# Design review: a nanobody against a Telluria group response regulator

Target, a response regulator from the Telluria group: METKSPWIAVVDDDAAICRALVRLLRSAGLSARAFPGGAAFLQAISEQHPCCVILDVHMPELTGLDVQARLATLAPEMGVILISGHPKPQEQFRALHQLPLAYLQKPVNDQLLLDAIAQVYPQGLLS

Starting nanobody: QVQLVETGGGSVQAGDSLTLSCAASERDLRFYSIGWYRQVPGKEREPVAALFLVDDLENYADSVEGRFTISRDNAKNTMYLRMSSLKPEDTAVYYCAAMASRPGGRPKLYWGQGTQVTVSS

The site combined a helical patch (target Phe93, Leu96 and His97), a loop and strand running from Leu99 to Tyr103, and a flank including Leu112, Ala116, Gln119 and Val120. The binder's framework met the helical patch, and its three CDR loops spread over the rest. All structures and binding effects here were predicted computationally, and none is an experimental result.

Each mutant was compared with the parent, the best design up to that point.

## 1. Arginine 102 to leucine

Swapping arginine 102 to leucine in CDR3 left predicted affinity about the same. Neither side chain held a steady contact with the target, which probably explains why losing the charge mattered so little. The starting design remained the parent.

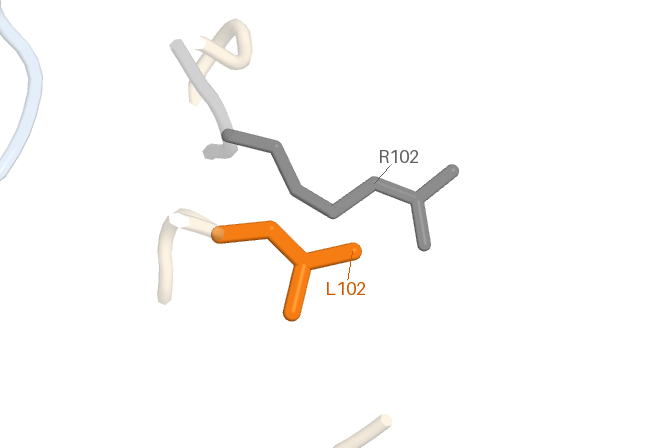
Arginine 102 to leucine, with the old side chain gray and the new one orange; target residues, blue in close-ups, are too distant to appear. Only one of the repeated predictions is pictured each time, with dashes for its possible hydrogen bonds; the text counts only contacts that most of the models share.

## 2. Serine 33 to tyrosine, arginine 106 to tyrosine

Serine 33 to tyrosine in CDR1, with arginine 106 to tyrosine in CDR3, gave a poorer predicted binder. Binder Ser33 had rested against target Leu99 and hydrogen-bonded to the backbone of Pro100 and Leu101, while binder Arg106 had touched target Glu77. The mutant could not be placed reliably. A large ring may not fit so near the target backbone, but the pair did not separate the two effects.

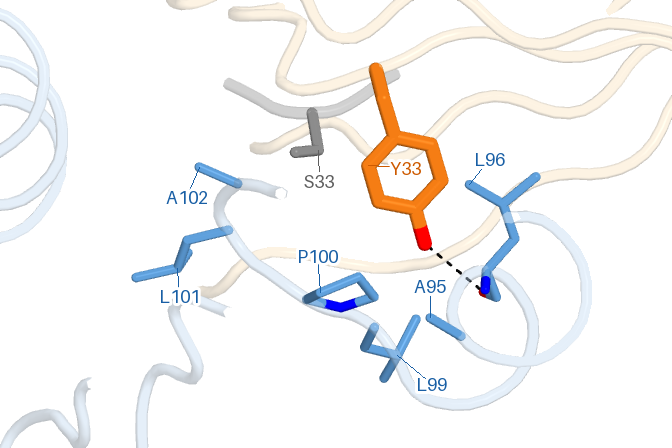
Serine 33 to tyrosine, beside target Leu96, Leu99, Pro100 and Leu101.

## 3. Alanine 50 to leucine, proline 107 to asparagine

Together, alanine 50 to leucine in CDR2 and proline 107 to asparagine in CDR3 were expected to hurt. Binder Ala50 had sat against target Leu96, and binder Pro107 had only grazed target Glu77 and Gly79. With no dependable arrangement for the mutant, both crowding at position 50 and a looser CDR3 remained possible causes.

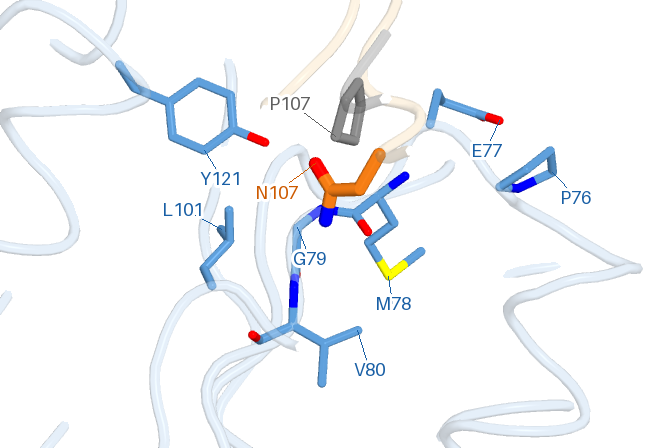
Proline 107 to asparagine, overlaid on the parent's pose near target Glu77, Gly79 and Leu101.

## 4. Isoleucine 34 to threonine

Predicted binding hardly moved with isoleucine 34 to threonine in CDR1. Either residue only brushed target Leu99. Contacts appeared elsewhere, from binder Tyr32 and Ser101 to target Gln119 and from binder Phe52 to target Gln92, but brought no net benefit. The swap was dropped.

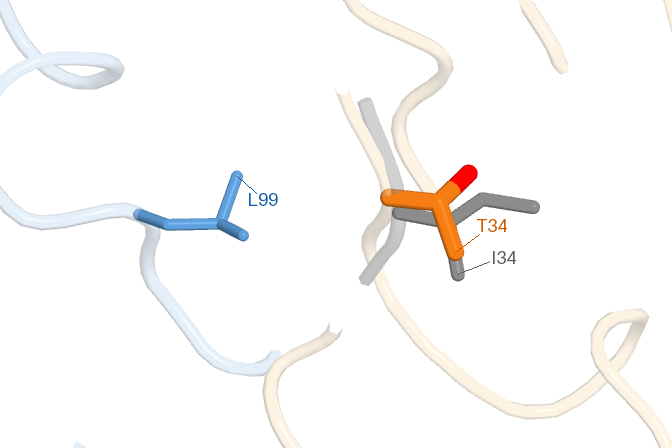
Isoleucine 34 to threonine, next to target Leu99.

## 5. Phenylalanine 52 to lysine

Changing phenylalanine 52 to lysine in CDR2 made predicted affinity much lower. The ring had lain against target Leu96, Pro100 and Tyr103, and the mutant's position on the target was uncertain. Lysine probably suited this largely nonpolar patch poorly, since it lacks a flat face and carries a charge that is costly to bury.

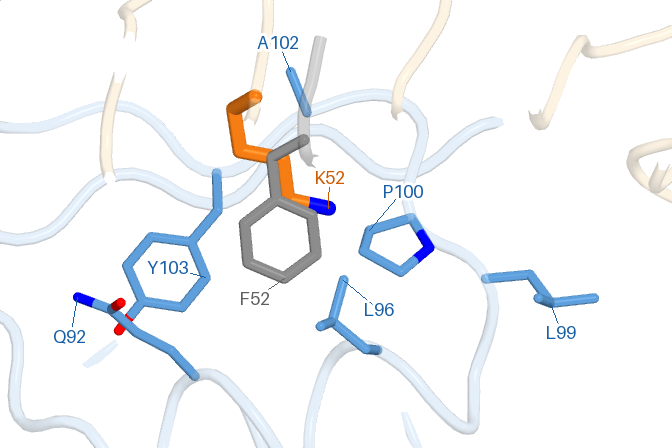
Phenylalanine 52 to lysine, among target Leu96, Pro100, Ala102 and Tyr103.

## 6. Tyrosine 32 to lysine, proline 107 to alanine

Tyrosine 32 to lysine in CDR1 and proline 107 to alanine in CDR3 produced a far better predicted binder, which became the parent. Binder Tyr32 had made no lasting contact, whereas Lys32 lay along target Leu101 and Gln119 and hydrogen-bonded to the Gln119 backbone. Binder Ala107, like the proline, stayed at the margin.

Elsewhere, binder Phe52 gained target Ala102, binder Phe31 and Arg106 lost their contacts, and binder Ser33 lost its bond to target Leu101. Lysine's long reach and terminal hydrogen-bond donor offered a plausible explanation for the gain, although neither swap was tested alone.

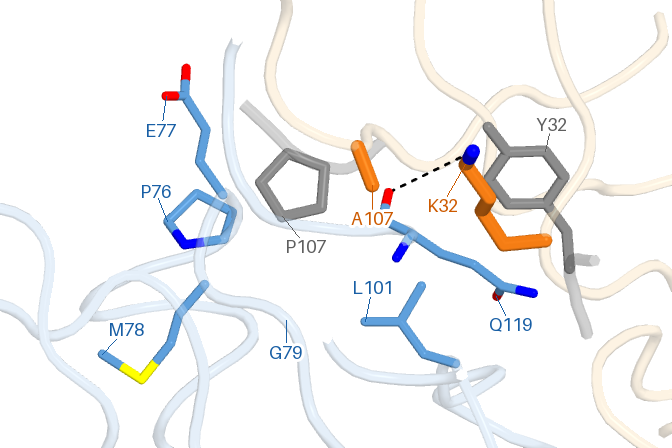
Tyrosine 32 to lysine and proline 107 to alanine, with target Glu77, Gly79, Leu101 and Gln119.

## 7. Lysine 32 to arginine, serine 33 to aspartate

The adjacent CDR1 swaps lysine 32 to arginine and serine 33 to aspartate were expected to hurt badly. The parent's residues had hydrogen-bonded to the target backbone at Gln119 and Pro100, respectively, and the mutant yielded no trustworthy complex. Aspartate cannot replace serine as a donor to a backbone carbonyl, and arginine has a broader tip than lysine, so either could have contributed.

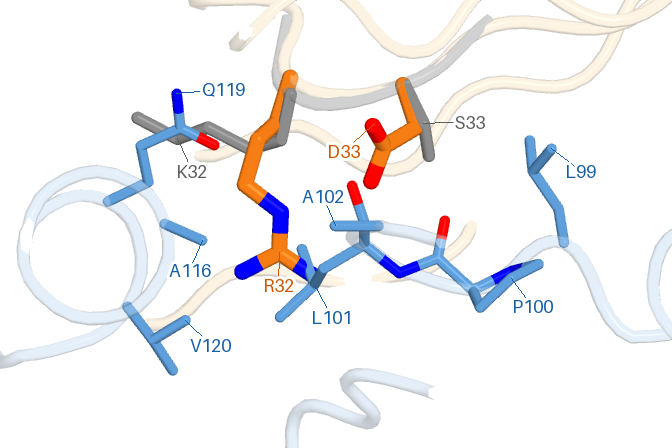
Lysine 32 to arginine and serine 33 to aspartate, overlaid on the parent's pose near target Pro100, Leu101 and Gln119.

## 8. Phenylalanine 52 to tyrosine

Predicted affinity was higher with phenylalanine 52 to tyrosine, and the swap was carried forward. The new CDR2 ring still covered target Pro100 through Tyr103 but no longer met Leu96, while binder Arg106 reached target Cys51. Tyrosine preserved the aromatic face on this patch. No hydrogen bond appeared for its hydroxyl, however, and the contacts did not clearly explain the gain.

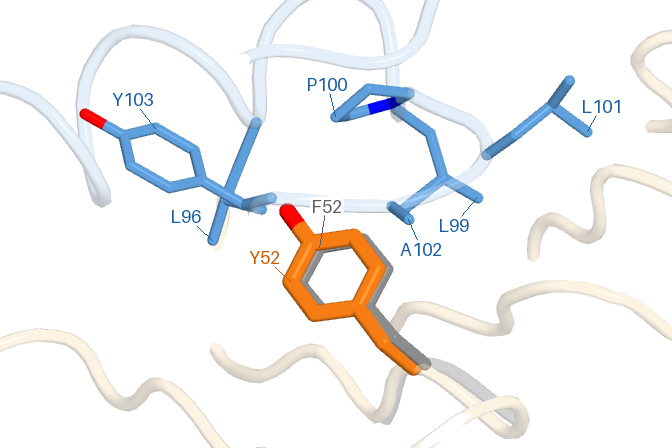
Phenylalanine 52 to tyrosine, beside target Leu96 and Leu99 through Tyr103.

## 9. Methionine 99 to tryptophan

Methionine 99 to tryptophan in CDR3 was expected to help and joined the parent. Tryptophan kept methionine's contacts with target Leu99 and Leu101, extended to Met78 and Gly79, and hydrogen-bonded to the Leu99 backbone. The indole probably suited this spot because it combines a broad nonpolar surface with an NH donor.

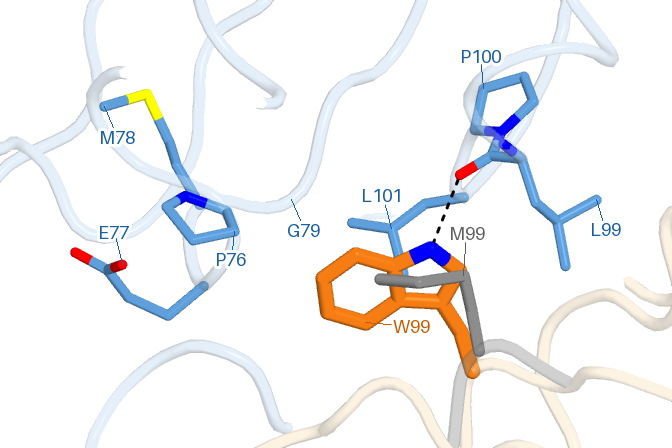
Methionine 99 to tryptophan, with target Met78, Gly79, Leu99 and Leu101.

## 10. Arginine 106 to tyrosine

On its own, arginine 106 to tyrosine made no real difference to predicted binding and was not kept. This CDR3 arginine had formed a salt bridge with target Glu2, touched Cys51 and Val120, and bonded to the Val120 backbone. Tyrosine lay against target Cys51, Pro122 and Leu125, while the backbone of binder Ala107 took up a bond to target Val120.

The gains apparently balanced the losses. This cast suspicion on binder Tyr33 in mutant 2, although the parents differed.

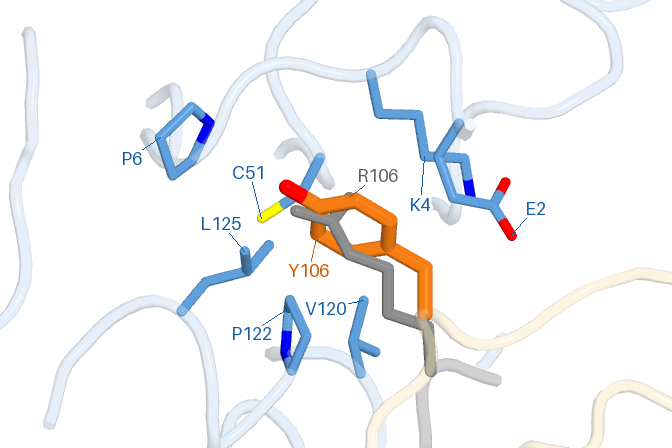
Arginine 106 to tyrosine, near target Glu2, Cys51, Val120, Pro122 and Leu125.

## 11. Tyrosine 52 to arginine

With tyrosine 52 to arginine, the nanobody became a far poorer predicted binder. Of the target stretch from Pro100 to Tyr103, arginine held only Tyr103. Binder Ser33 also lost its bond to target Pro100 and its contact with Leu101. New contacts from binder Tyr37 and Asn59 to the helical patch did not compensate. As with lysine, a flexible, charged chain seemed a poor substitute for the CDR2 ring.

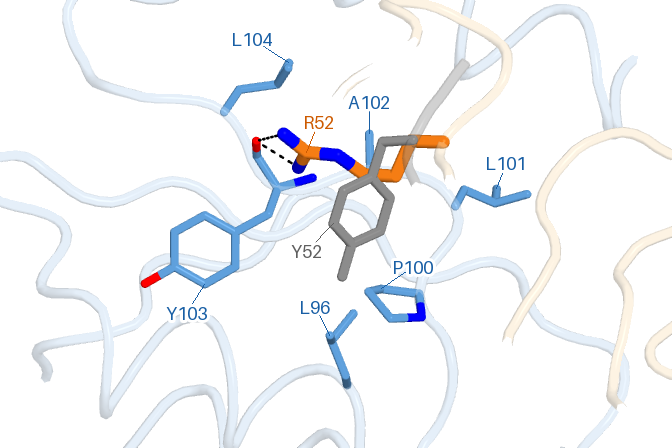
Tyrosine 52 to arginine, alongside target Leu96 and Pro100 through Leu104.

## 12. Tyrosine 52 to proline, glycine 104 to proline

Predicted affinity was far lower after tyrosine 52 to proline in CDR2 and glycine 104 to proline in CDR3. Binder Pro52 scarcely reached target Tyr103, and binder Val54 lost target Asp115. Binder position 104 skimmed target Gln123 both before and after. Loss of the ring's packing was the likelier cause, though either proline could have strained its loop.

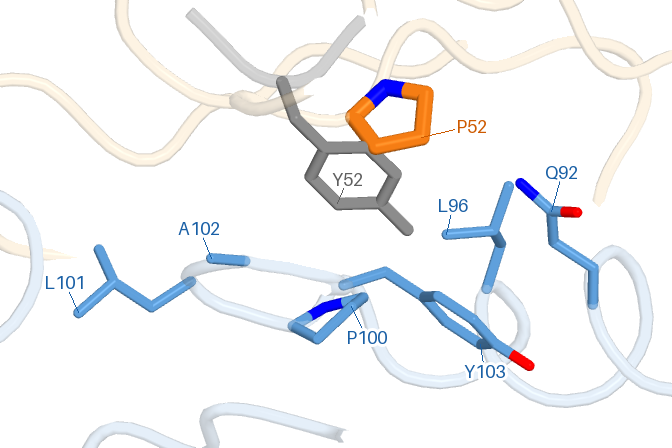
Tyrosine 52 to proline, with target Leu96 and Pro100 through Tyr103.

## 13. Isoleucine 34 to glutamate, glycine 105 to tyrosine

Isoleucine 34 to glutamate in CDR1, paired with glycine 105 to tyrosine in CDR3, was predicted to be roughly neutral, so the parent stood. Binder Glu34 remained at the fringe of target Leu99, and binder Tyr105 found no steady partner where glycine had grazed target Gln119. Binder Ser33 switched its hydrogen bond from the backbone of target Pro100 to that of Leu101. Both swaps were probably tolerated because their side chains had little part in the interface.

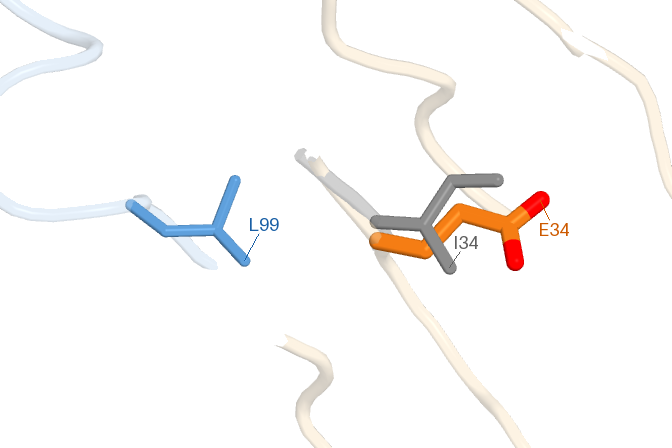
Isoleucine 34 to glutamate, next to target Leu99.

## 14. Serine 33 to lysine

Serine 33 to lysine in CDR1 was expected to hurt severely. Serine had fitted against target Leu99 and Leu101 while bonding to the Pro100 backbone, and the mutant could not be positioned with confidence. Together with the tyrosine and aspartate mutants, this single swap suggested a tight space suited to a small, neutral donor.

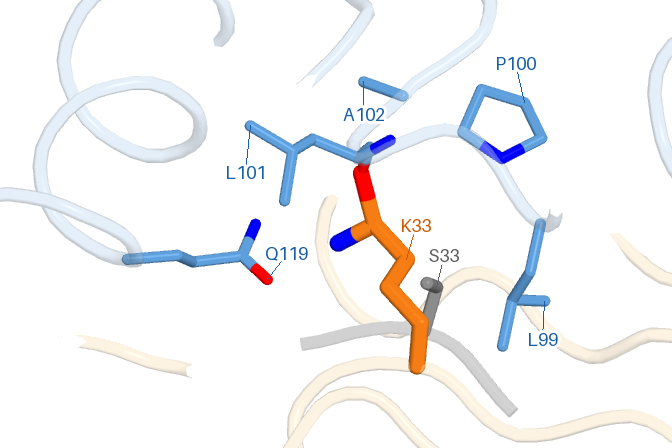
Serine 33 to lysine, near target Leu99, Pro100 and Leu101.

## 15. Lysine 32 to histidine, tyrosine 52 to tryptophan

Combining lysine 32 to histidine in CDR1 with tyrosine 52 to tryptophan in CDR2 gave a much poorer predicted binder. In the parent, binder Lys32 had bonded to the backbone of target Ala118 and touched Gln119, while binder Tyr52 had covered target Pro100 through Tyr103. No reliable binding mode emerged. Histidine may have been too short or tryptophan too wide, but the pair could not show which.

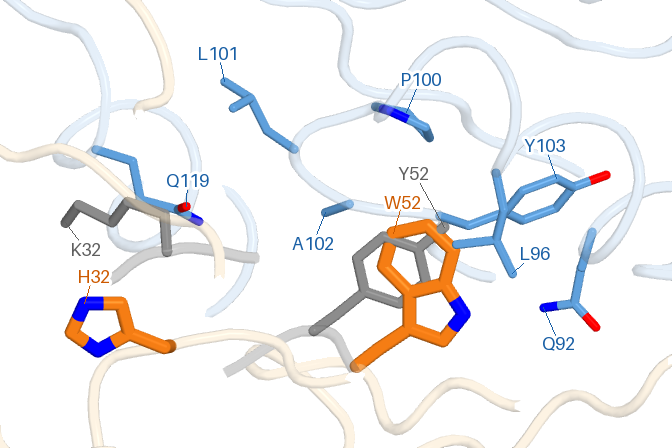
Lysine 32 to histidine and tyrosine 52 to tryptophan, with target Pro100, Leu101, Tyr103 and Gln119.

## 16. Arginine 102 to leucine, glycine 104 to histidine

The CDR3 swaps arginine 102 to leucine and glycine 104 to histidine led to higher predicted affinity, and both were retained. Binder Arg102 had only grazed target Gln119, but now the backbones of binder Leu102, Pro103 and Gly105 hydrogen-bonded to it. Binder His104 itself lightly touched target Gln119 and Gln123.

Because the new bonds came from the main chain, a change in loop shape seemed the likely cause. Leucine alone had been neutral in mutant 1, so the gain may have needed histidine, the pairing or the intervening changes to the parent.

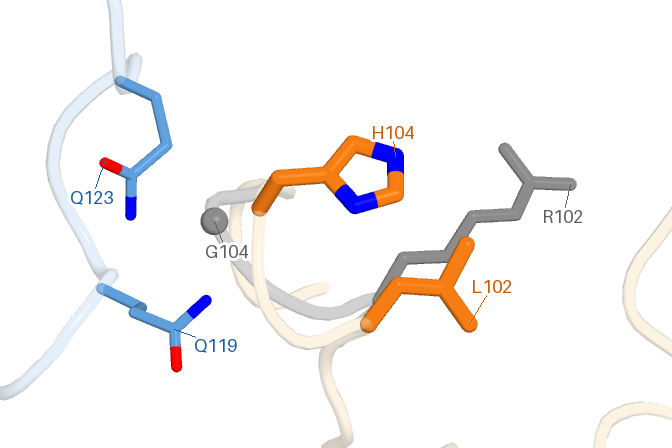
Arginine 102 to leucine and glycine 104 to histidine, beside target Gln119 and Gln123.

## 17. Arginine 106 to serine

Arginine 106 to serine in CDR3 left predicted affinity essentially unchanged and was not adopted. Arginine had lain along target Val120, Tyr121 and Pro122 and bonded to the Val120 backbone. Serine merely skimmed that stretch, and binder Ser101 lost its bond to target Gln119. The contacts did not explain why these losses cost so little.

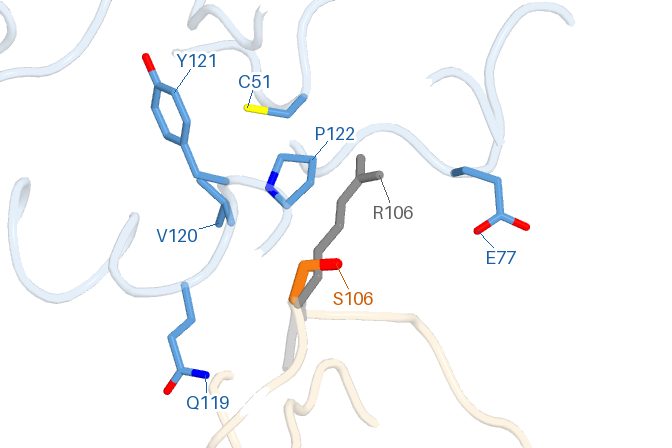
Arginine 106 to serine, near target Gln119 through Pro122.

## 18. Alanine 97 to serine

Alanine 97 to serine, at the base of CDR3, was expected to hurt, and the parent was kept. Both residues had only marginal contact with target Leu99. Farther away, binder Lys32 lost its bonds to the backbone of target Asp115, Ala116 and Ala118 and rested against Gln119 instead. Binder Tyr37 and Pro47 gained contacts with target Leu99 and Arg94, respectively. The added hydroxyl may have acted indirectly, shifting how the loops sat.

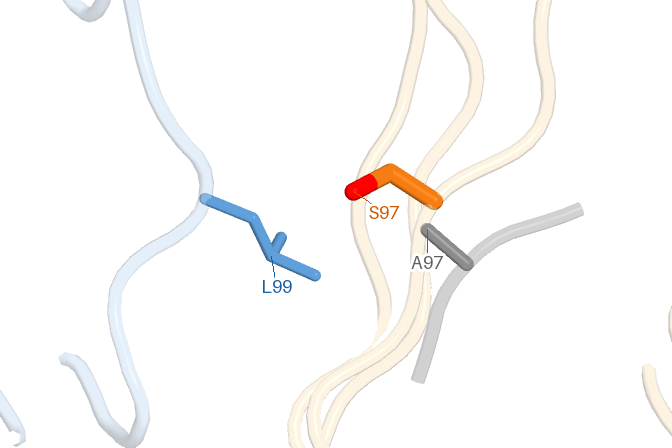
Alanine 97 to serine, next to target Leu99.

## The resulting design

Mutant 16 was the best overall, a far better predicted binder than the start, with a confidently modelled interface. It carried tyrosine 32 to lysine, phenylalanine 52 to tyrosine, methionine 99 to tryptophan, arginine 102 to leucine, glycine 104 to histidine and proline 107 to alanine.

Final sequence: QVQLVETGGGSVQAGDSLTLSCAASERDLRFKSIGWYRQVPGKEREPVAALYLVDDLENYADSVEGRFTISRDNAKNTMYLRMSSLKPEDTAVYYCAAWASLPHGRAKLYWGQGTQVTVSS

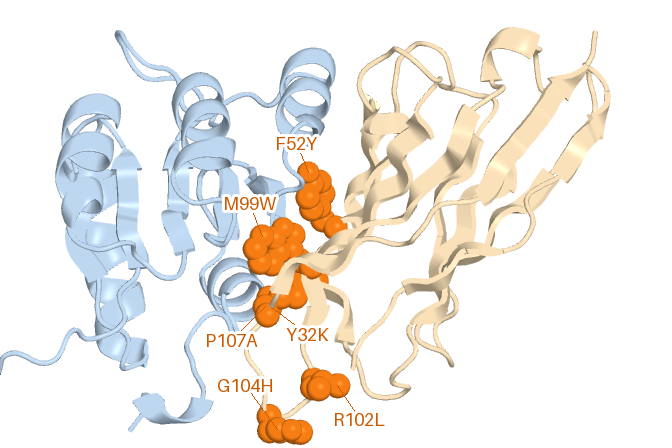
The whole final complex, with the target pale blue, the binder pale orange and side chains that differ from the start as orange spheres.

## What this target wants from a binder

The predictions favored nonpolar cover over target Leu99 through Tyr103, supported by hydrogen bonds to the target backbone. On the binder, this meant tyrosine ahead of phenylalanine at 52, tryptophan at 99 and a small serine at 33. On the flank, they favored designs with binder Lys32 reaching the target backbone around Asp115 to Ala118, and with the CDR3 main chain bonding to target Gln119. Binder Tyr37, Pro47, Ala50 and Ala61 covered the helical patch, though none was varied alone.

Binder positions 34, 105 and 106 tolerated the swaps tried, although position 34 normally faces the nanobody core, where a charge could harm folding. The predictions argued against a positive charge or loss of the ring at 52, bulk or charge at 33, and serine at 97. Leucine at 50, tryptophan at 52, asparagine at 107 and replacements for Lys32 appeared only in unfavorable pairs, so they warrant caution on weaker evidence.